Designing a minibinder for bacterial sulfofructose kinase

How does a small helical protein hold on to a surface where charged and nonpolar groups lie side by side? This site on bacterial sulfofructose kinase mixes prolines, leucines and a phenylalanine with arginines, glutamates and exposed backbone. Covering the nonpolar groups releases water, but any polar group covered along with them needs a new partner.

Target sequence: MNRRRNEPKHEASAANPQLVVGIGTSSVDHLCLVTRHPRLDSKQQLLHYEVQPGGQVPTALVALQRWGLRTAYVGVFADDPGGHLARGSLAREGVDLTAAELRPNTTQPVSVILIDHVTGERSVLYQPGSRLSLNGLNAAALECLRHASAVLLDAVDLPLAVAAAREGKTSGALIVLDVDRPAPGIEELLALSDIVITSPEFPMRLAATENLARALRFTASLGPWFTAATLGPGGALAYVRGQEHFVRGYPVHAVDSTGAGDVFHAGCIYGVLLGWPPEQTLRFAAAASALKCRAIGGRPGIPTASEALELSQDRRG

Starting binder sequence: MSPYDEFIDYVEEAIEFFKELLEKLKNPESEENFDDIIEKNVKVAYQYVKGIIIQMIFLLTRD

Co-folded model of the target and the binder:
Amino acid sequence: MNRRRNEPKHEASAANPQLVVGIGTSSVDHLCLVTRHPRLDSKQQLLHYEVQPGGQVPTALVALQRWGLRTAYVGVFADDPGGHLARGSLAREGVDLTAAELRPNTTQPVSVILIDHVTGERSVLYQPGSRLSLNGLNAAALECLRHASAVLLDAVDLPLAVAAAREGKTSGALIVLDVDRPAPGIEELLALSDIVITSPEFPMRLAATENLARALRFTASLGPWFTAATLGPGGALAYVRGQEHFVRGYPVHAVDSTGAGDVFHAGCIYGVLLGWPPEQTLRFAAAASALKCRAIGGRPGIPTASEALELSQDRRG
Amino acid sequence: MSPYDEFIDYVEEAIEFFKELLEKLKNPESEENFDDIIEKNVKVAYQYVKGIIIQMIFLLTRD
């Protein structure tokens, strides 16, 4: 059951295929289902409350692991209840934690997520953890990177992300970015990158334009051959190897959109590593992203690869 | 397929969803009430409406 599907050619790969290494923030999500967005100086009872492990990169790794790829996480967990929750969650999924650290005298990042019960749309109040920075890439991290088929980075620590991208690139890995806003120096990381998937604001700010298609082409001119922006229910727009691609959204009974973008990243990584054409990759990613929204939290709703494929192929063109 | 053809297909899909919703509202099953039908369908309806608007904005702003 561990064989990669549609993979007669993977035996010829120079990189250690099927391993995705992720470096990024791991968080604890406090998921709060509300009847309405809170007013100032008010009180309301939650419709539902629960605590789940979260984080952009960890959520994408969980999806990839469930879909049958190998995954590894490089990072730090706090030695507190949140850190143990986050670490334990990745271990139970089978994510390789050899290059991860459990660190004393730290605090795990926390997100408080207010989910609208009608639409499934959410607001995020985020508190970073403390003392969780890595001091470079240790031997275990370098070993993971040397065997990676893809490296997924959120670039919160930009110098570290550049170092990881360089190491992964020398072993032939795809470099994948999940970033929020352009930061000073991001151009160096973009030049090392293959796949950049964001909300529309990142490429539009980077290119100083409100024309999203033009913004994606500009971003691609800086390095990546696969640039995309997610549009929620509208789907996604991508610019892949010089060609524009649009993928529709897949309407679902959306309970919580938390993690939809993370699963979209995972879907794109999955399709690219399996050698799928861009349209198939994007449809799979959009379908998987939509299906995950059927449950509260980023991870419980992640569909099987078969379920996402089925939905992606049920589209009428 | 052009972005316009894909948009038309998406709108046709949404029309079919709303036709089915309308049929449910006109001919509810025994023991169903209006609020139950709305509650079961509001999330998907929201997705279609929002998705159409987002796609229209995209089509108006492309090169």

Nothing here is measured: every structure and every outcome is a computed prediction. The binder has 63 residues, so any higher residue number belongs to the target. Each variant is made from, and compared with, the parent sequence, meaning the best design so far.

1. What happens when four polar binder residues change through E13→V/Q47→Y/Q55→F/D63→S? Result: the variant ranks lower. Y47 spreads along target G249 and Y250, and F55 reaches R248. However, V13 gives up the salt bridge to R248, and S63 those to R214 and R217. The added packing probably fails to repay the lost charge pairing.

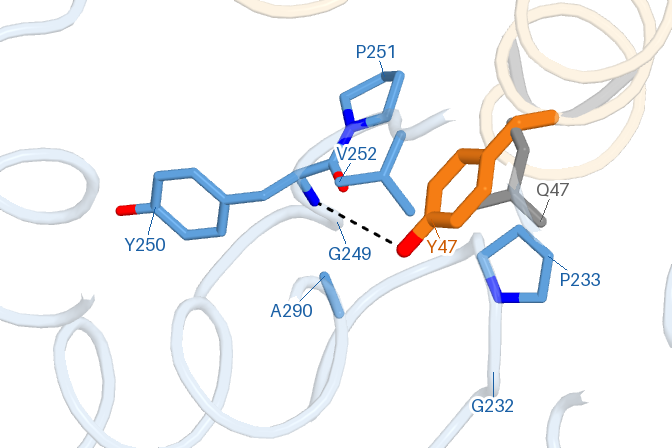
Q47→Y is shown near target P233, Y250 and P251, with the old side chain gray, the new one orange and target residues blue. Here and below, any dashes link polar atoms that lie close in one sampled model; some don't hold up in repeat predictions, and the text doesn't count them.

2. How does Q47→L/Y48→V/F58→E compare with the starting design? Result: it is a far poorer predicted binder. In the parent sequence, Q47 and Y48 rest against target P251, while F58 covers L237 and F246. The variant cannot be placed reliably, so its contacts are unknown, though a carboxylate facing that nonpolar patch is a plausible liability.

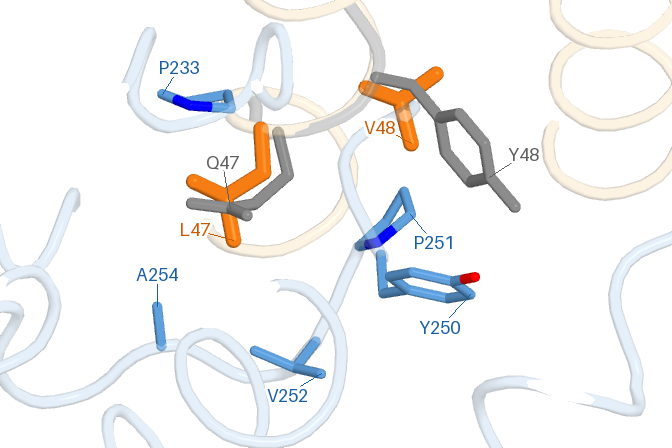
Q47→L/Y48→V is laid onto the earlier design's pose beside target P233, P251 and V252.

3. What of Q47→I/Y48→N, which leaves F58 in place? Result: this pair ranks far lower, again without a dependable pose. Changing the two residues at target P251 is thus enough to unsettle the modelled interface, although their shares cannot be separated.

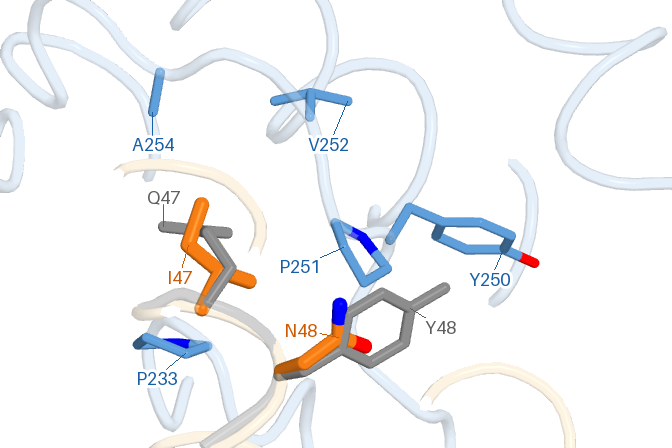
Q47→I/Y48→N is shown with target P233, Y250 and P251.

4. What does P3→I/E6→Q do at the start of the first helix? Result: it comes out ahead in the prediction and becomes the parent sequence. P3 has no consistent partner, whereas I3 lies against target F246. Position 6 only grazes that ring before and after, and Q55 gains a hydrogen bond to the G234 backbone. Extra nonpolar cover for F246 is a reasonable explanation, but either mutation may contribute.

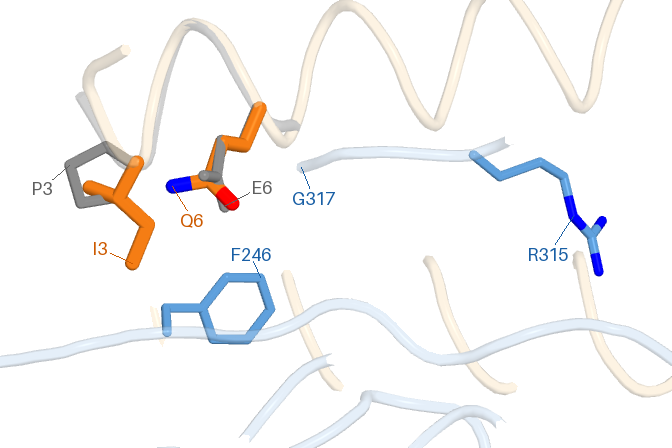
P3→I/E6→Q is shown near target F246, R315 and G317.

5. Where does Y10→E/G51→T/R62→H stand? Result: far behind in the prediction, with no trustworthy placement. The mutations remove a ring that lies on target R248 and P251 and an arginine that pairs with E244. They also add a side chain where G51 skims P233 and G234, which may crowd that loop.

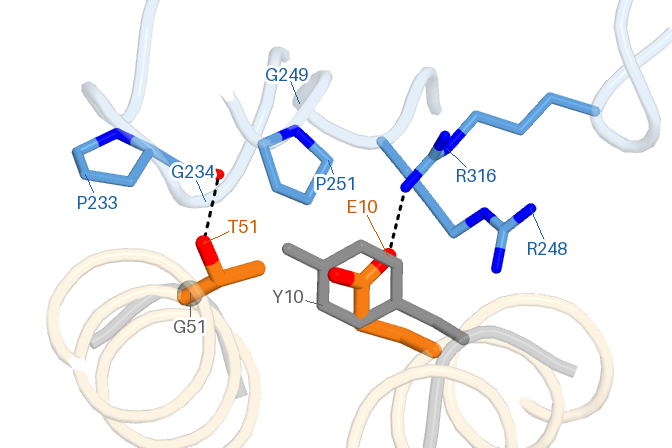
Y10→E/G51→T is shown with target P233, G234, R248 and P251.

6. How does the site respond to Q6→H/E13→K/E39→A? Result: the combination is computed to be unfavorable. H6 makes fuller contact with target F246, and position 39 stays marginal beside H253. K13, however, replaces the salt bridge to R248 with a neighboring positive charge, making repulsion a likely cost.

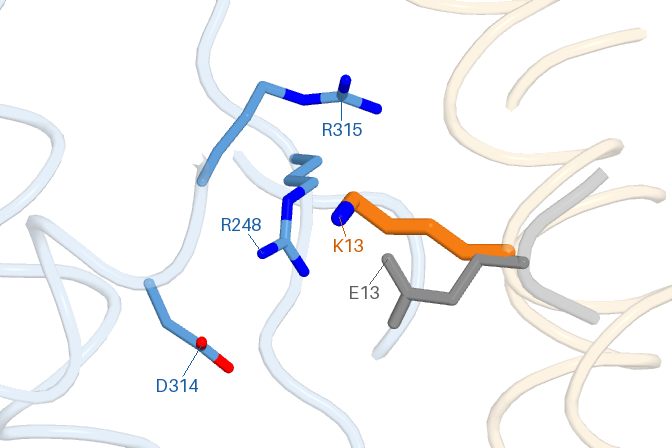
E13→K is shown near target R248, D314 and R315.

7. What follows from E13→F/K40→Q/K50→T/Q55→T? Result: the variant ranks lower. F13 lies against target R248, R315 and R316 but cannot form a salt bridge. T50 still meets P233 while losing the pairing with E121, and T55 drops the hydrogen bond to G234. Position 40 remains peripheral. These polar losses seem to outweigh gains elsewhere, including a bridge from binder D9 to R315.

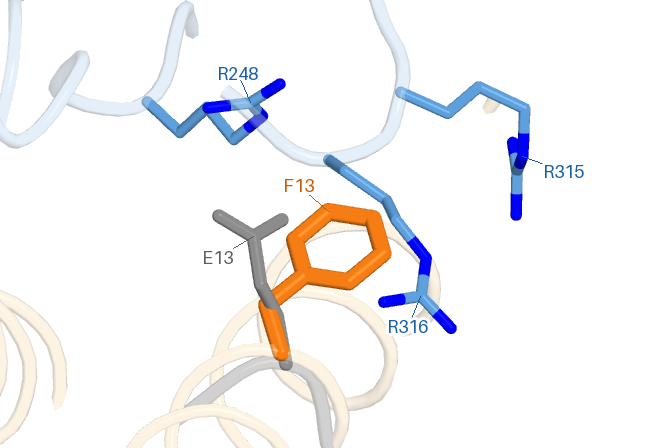
E13→F is shown with target R248, R315 and R316.

8. How does Q6→T/Y46→A/G51→R fare? Result: it is a much poorer predicted binder, and its position on the target is uncertain. Alanine removes the tyrosine that covers target T119 and hydrogen-bonds to E121. Arginine puts a long, charged chain where glycine approaches P233 and G234. Either could be damaging, and T6 is not tested alone.

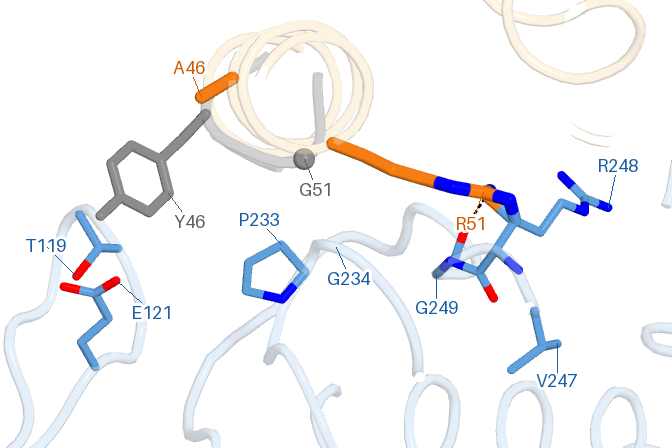
Y46→A/G51→R is shown near target T119, E121, P233 and G234.

9. What does K40→S/V44→I/K50→Y/I54→V do along the second helix? Result: it comes out behind in the prediction. S40 stays at the margin, I44 keeps target V252, and V54 adds F246 to its neighbors. Y50 rests on P233 and G234 but forfeits the E121 salt bridge, the most evident chemical cost. Binder Y10 also loses touch with P251.

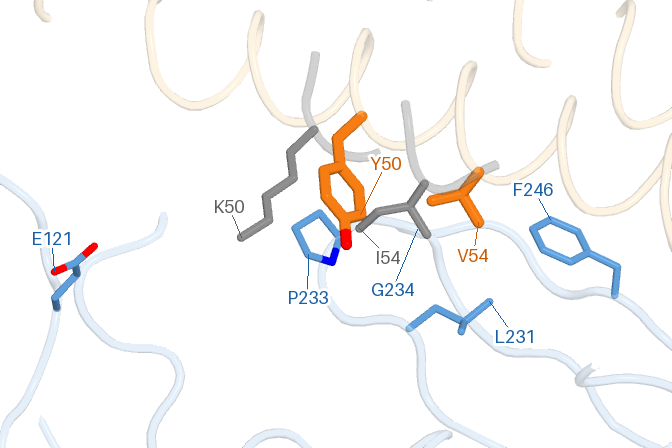
K50→Y/I54→V is shown with target E121, L231, P233 and F246.

10. What is the effect of Q47→N/K50→E? Result: the pair is computed to be strongly unfavorable. N47 retains contact with target P251, but E50 sets a negative charge beside E121, where lysine offers a positive one. Binder Q55 also loses its bond to G234. Repulsion would fit a larger drop than in the variants with a neutral residue 50, though the accompanying mutations differ.

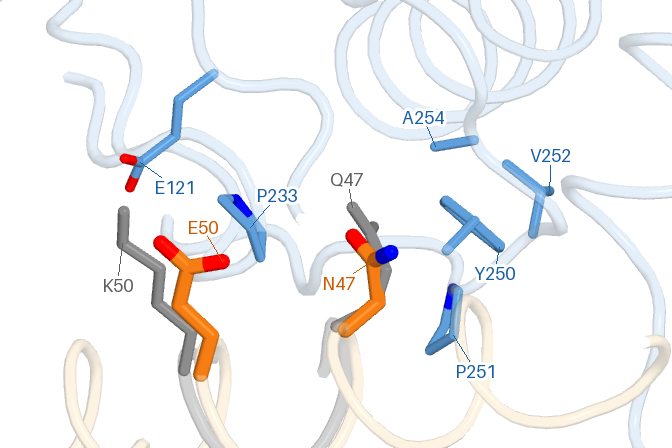
Q47→N/K50→E is shown near target E121, P233 and P251.

11. How do the larger side chains of Q6→R/Q55→Y/R62→W suit the site? Result: the variant is a poorer predicted binder. R6 gains a salt bridge to target E279 and a bond to the F246 backbone. Y55 loses the G234 hydrogen bond, and W62 exchanges the E244 salt bridge for packing against L237 and E244. The rings apparently do not make up for the polar contacts they replace.

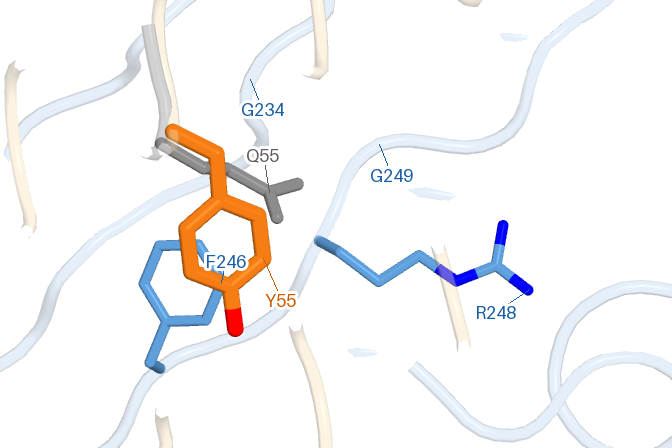
Q55→Y is shown with target G234, F246 and R248.

12. What about Q6→T/G51→T/F58→I/D63→Y? Result: it ranks far lower and yields no reliable complex to inspect. In the parent sequence, F58 contacts target L237, while the other three positions touch the target only lightly. Like variants 5 and 8, this one replaces G51, which suggests there is little room beside P233 and G234.

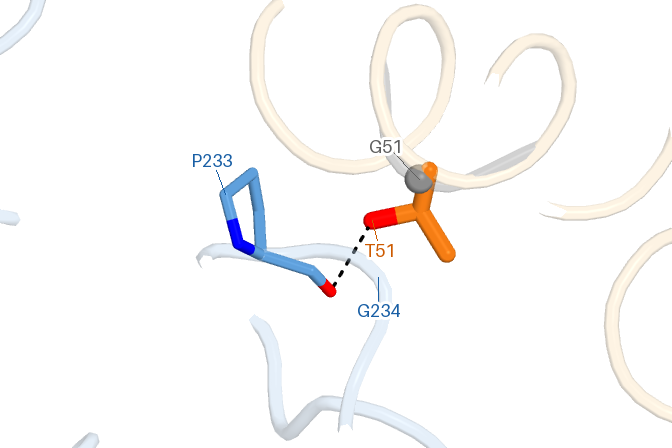
G51→T is shown beside target P233 and G234.

13. Which way does S2→T/V42→H/F58→L move the prediction? Result: the variant ranks higher, and all three mutations join the parent sequence. L58 meets both target L237 and F246, where the preceding parent's F58 meets only L237. T2 has no stable contact, and H42 touches V118 less than valine does. Binder K43 and Q47 gain hydrogen bonds to the backbone of A254 and V252, respectively, so the helix may be seated better overall.

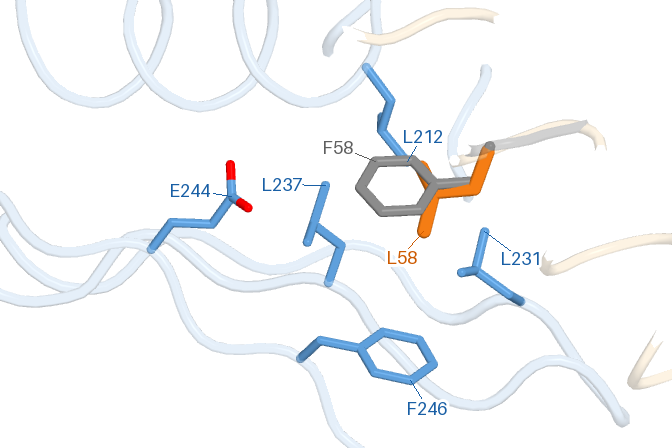
F58→L is shown among target L231, L237 and F246.

14. How does Q6→S/Y10→E/L58→V compare with this new parent? Result: it falls far behind in the prediction. S6 bonds to the target R248 backbone, while E10 pairs with R248 and bonds to G249, gains that do not explain the outcome. The cause may lie in lost nonpolar cover: position 10 leaves P251, and V58 touches L231 and L237 but no longer F246.

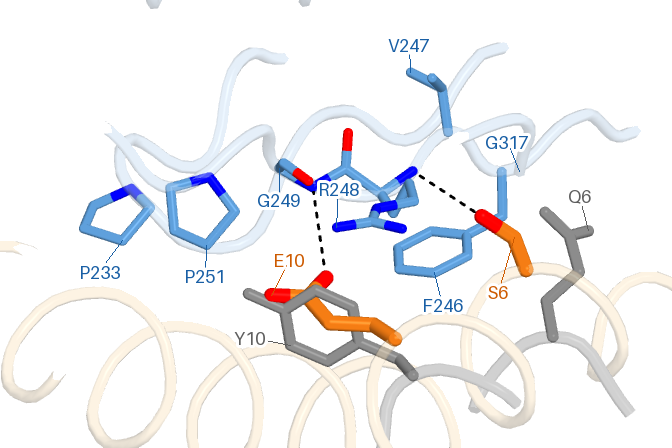
Q6→S/Y10→E is shown with target F246, R248, G249 and P251.

15. What comes of Y10→Q/Q47→L/T61→M? Result: the variant ranks lower. Q10 trades contact with target P251 for a hydrogen bond to G249. L47 lies against P233 and P251 but cannot make glutamine's bond to the V252 backbone. M61 keeps its backbone bond to N211 and adds contact with E210, so positions 10 and 47 are the likelier sources of the loss.

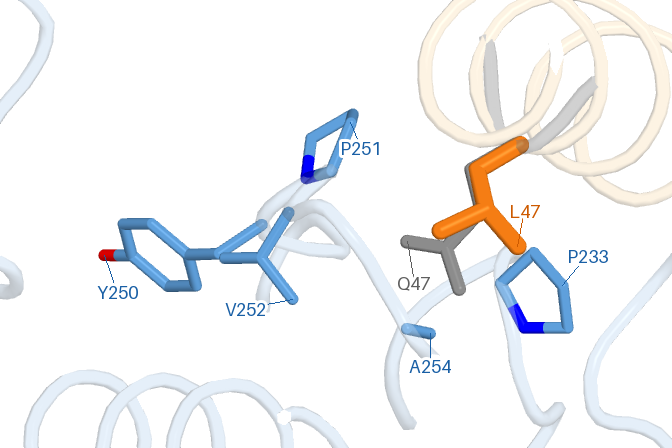
Q47→L is shown near target P233, P251 and V252.

16. What does Y10→F/E31→D/K43→L/Q55→M bring? Result: it is a better predicted binder and becomes the parent sequence. F10 preserves the ring contacts with target R248 and P251. L43 gives up lysine's hydrogen bonds to the target backbone and nestles among T119, H253 and V255. M55 loses the G234 bond but extends its packing to R248, while D31 has no lasting contact. Binder Q6 gains backbone partners at F246 and R248, and E39 bonds to H117. Well-fitted nonpolar contact may replace some hydrogen bonds, though no single mutation can take the credit.

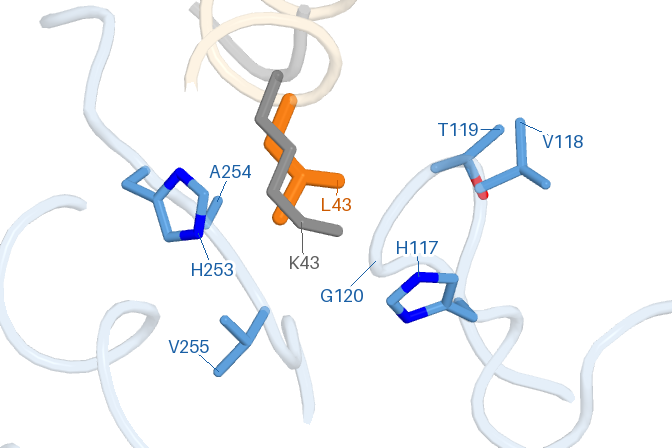
K43→L is shown with target H117, T119, H253 and V255.

17. How does Q47→L/D63→N behave in this setting? Result: it is computed to be unfavorable, and the parent sequence stays. L47 keeps target P233 and P251 but loses A254. N63 only brushes N211 and R214, giving up aspartate's hydrogen bond and its salt bridges to R214 and R217. Losing that charge is a plausible cost, as in variant 1.

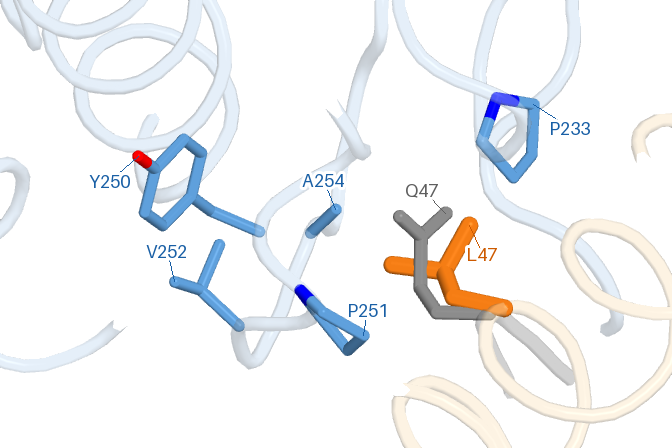
Q47→L is shown beside target P233, P251 and A254.

The best design overall is variant 16, which ranks far higher than the start and has a confidently predicted interface. It carries S2→T/P3→I/E6→Q/Y10→F/E31→D/V42→H/K43→L/Q55→M/F58→L.

Final binder sequence: MTIYDQFIDFVEEAIEFFKELLEKLKNPESDENFDDIIEKNHLVAYQYVKGIIIMMILLLTRD

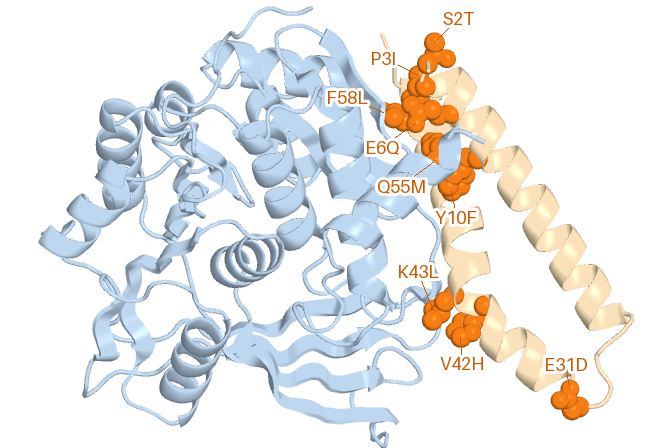
The whole final complex is shown with the target pale blue, the binder pale orange and the side chains that differ from the start as orange spheres.

So what does this target want? Since mutations always come in groups here, each preference is an inference. The predictions favor nonpolar cover for target F246 from binder I3, M55 and L58, with Q6 bonding to the adjacent backbone. They favor aromatic rings at binder positions 10 and 48 and glutamine at 47 around target P251, leucine at 43 against H253 and V255, and tyrosine at 46 over T119 and E121.

Around this packing, they favor complementary charges: binder E13 with target R248, K50 with E121, R62 with E244, and D63 with R214 and R217. They disfavor neutralizing or reversing those charges, adding a side chain at G51, and exchanging the rings at P251 for polar groups, even when new hydrogen bonds appear.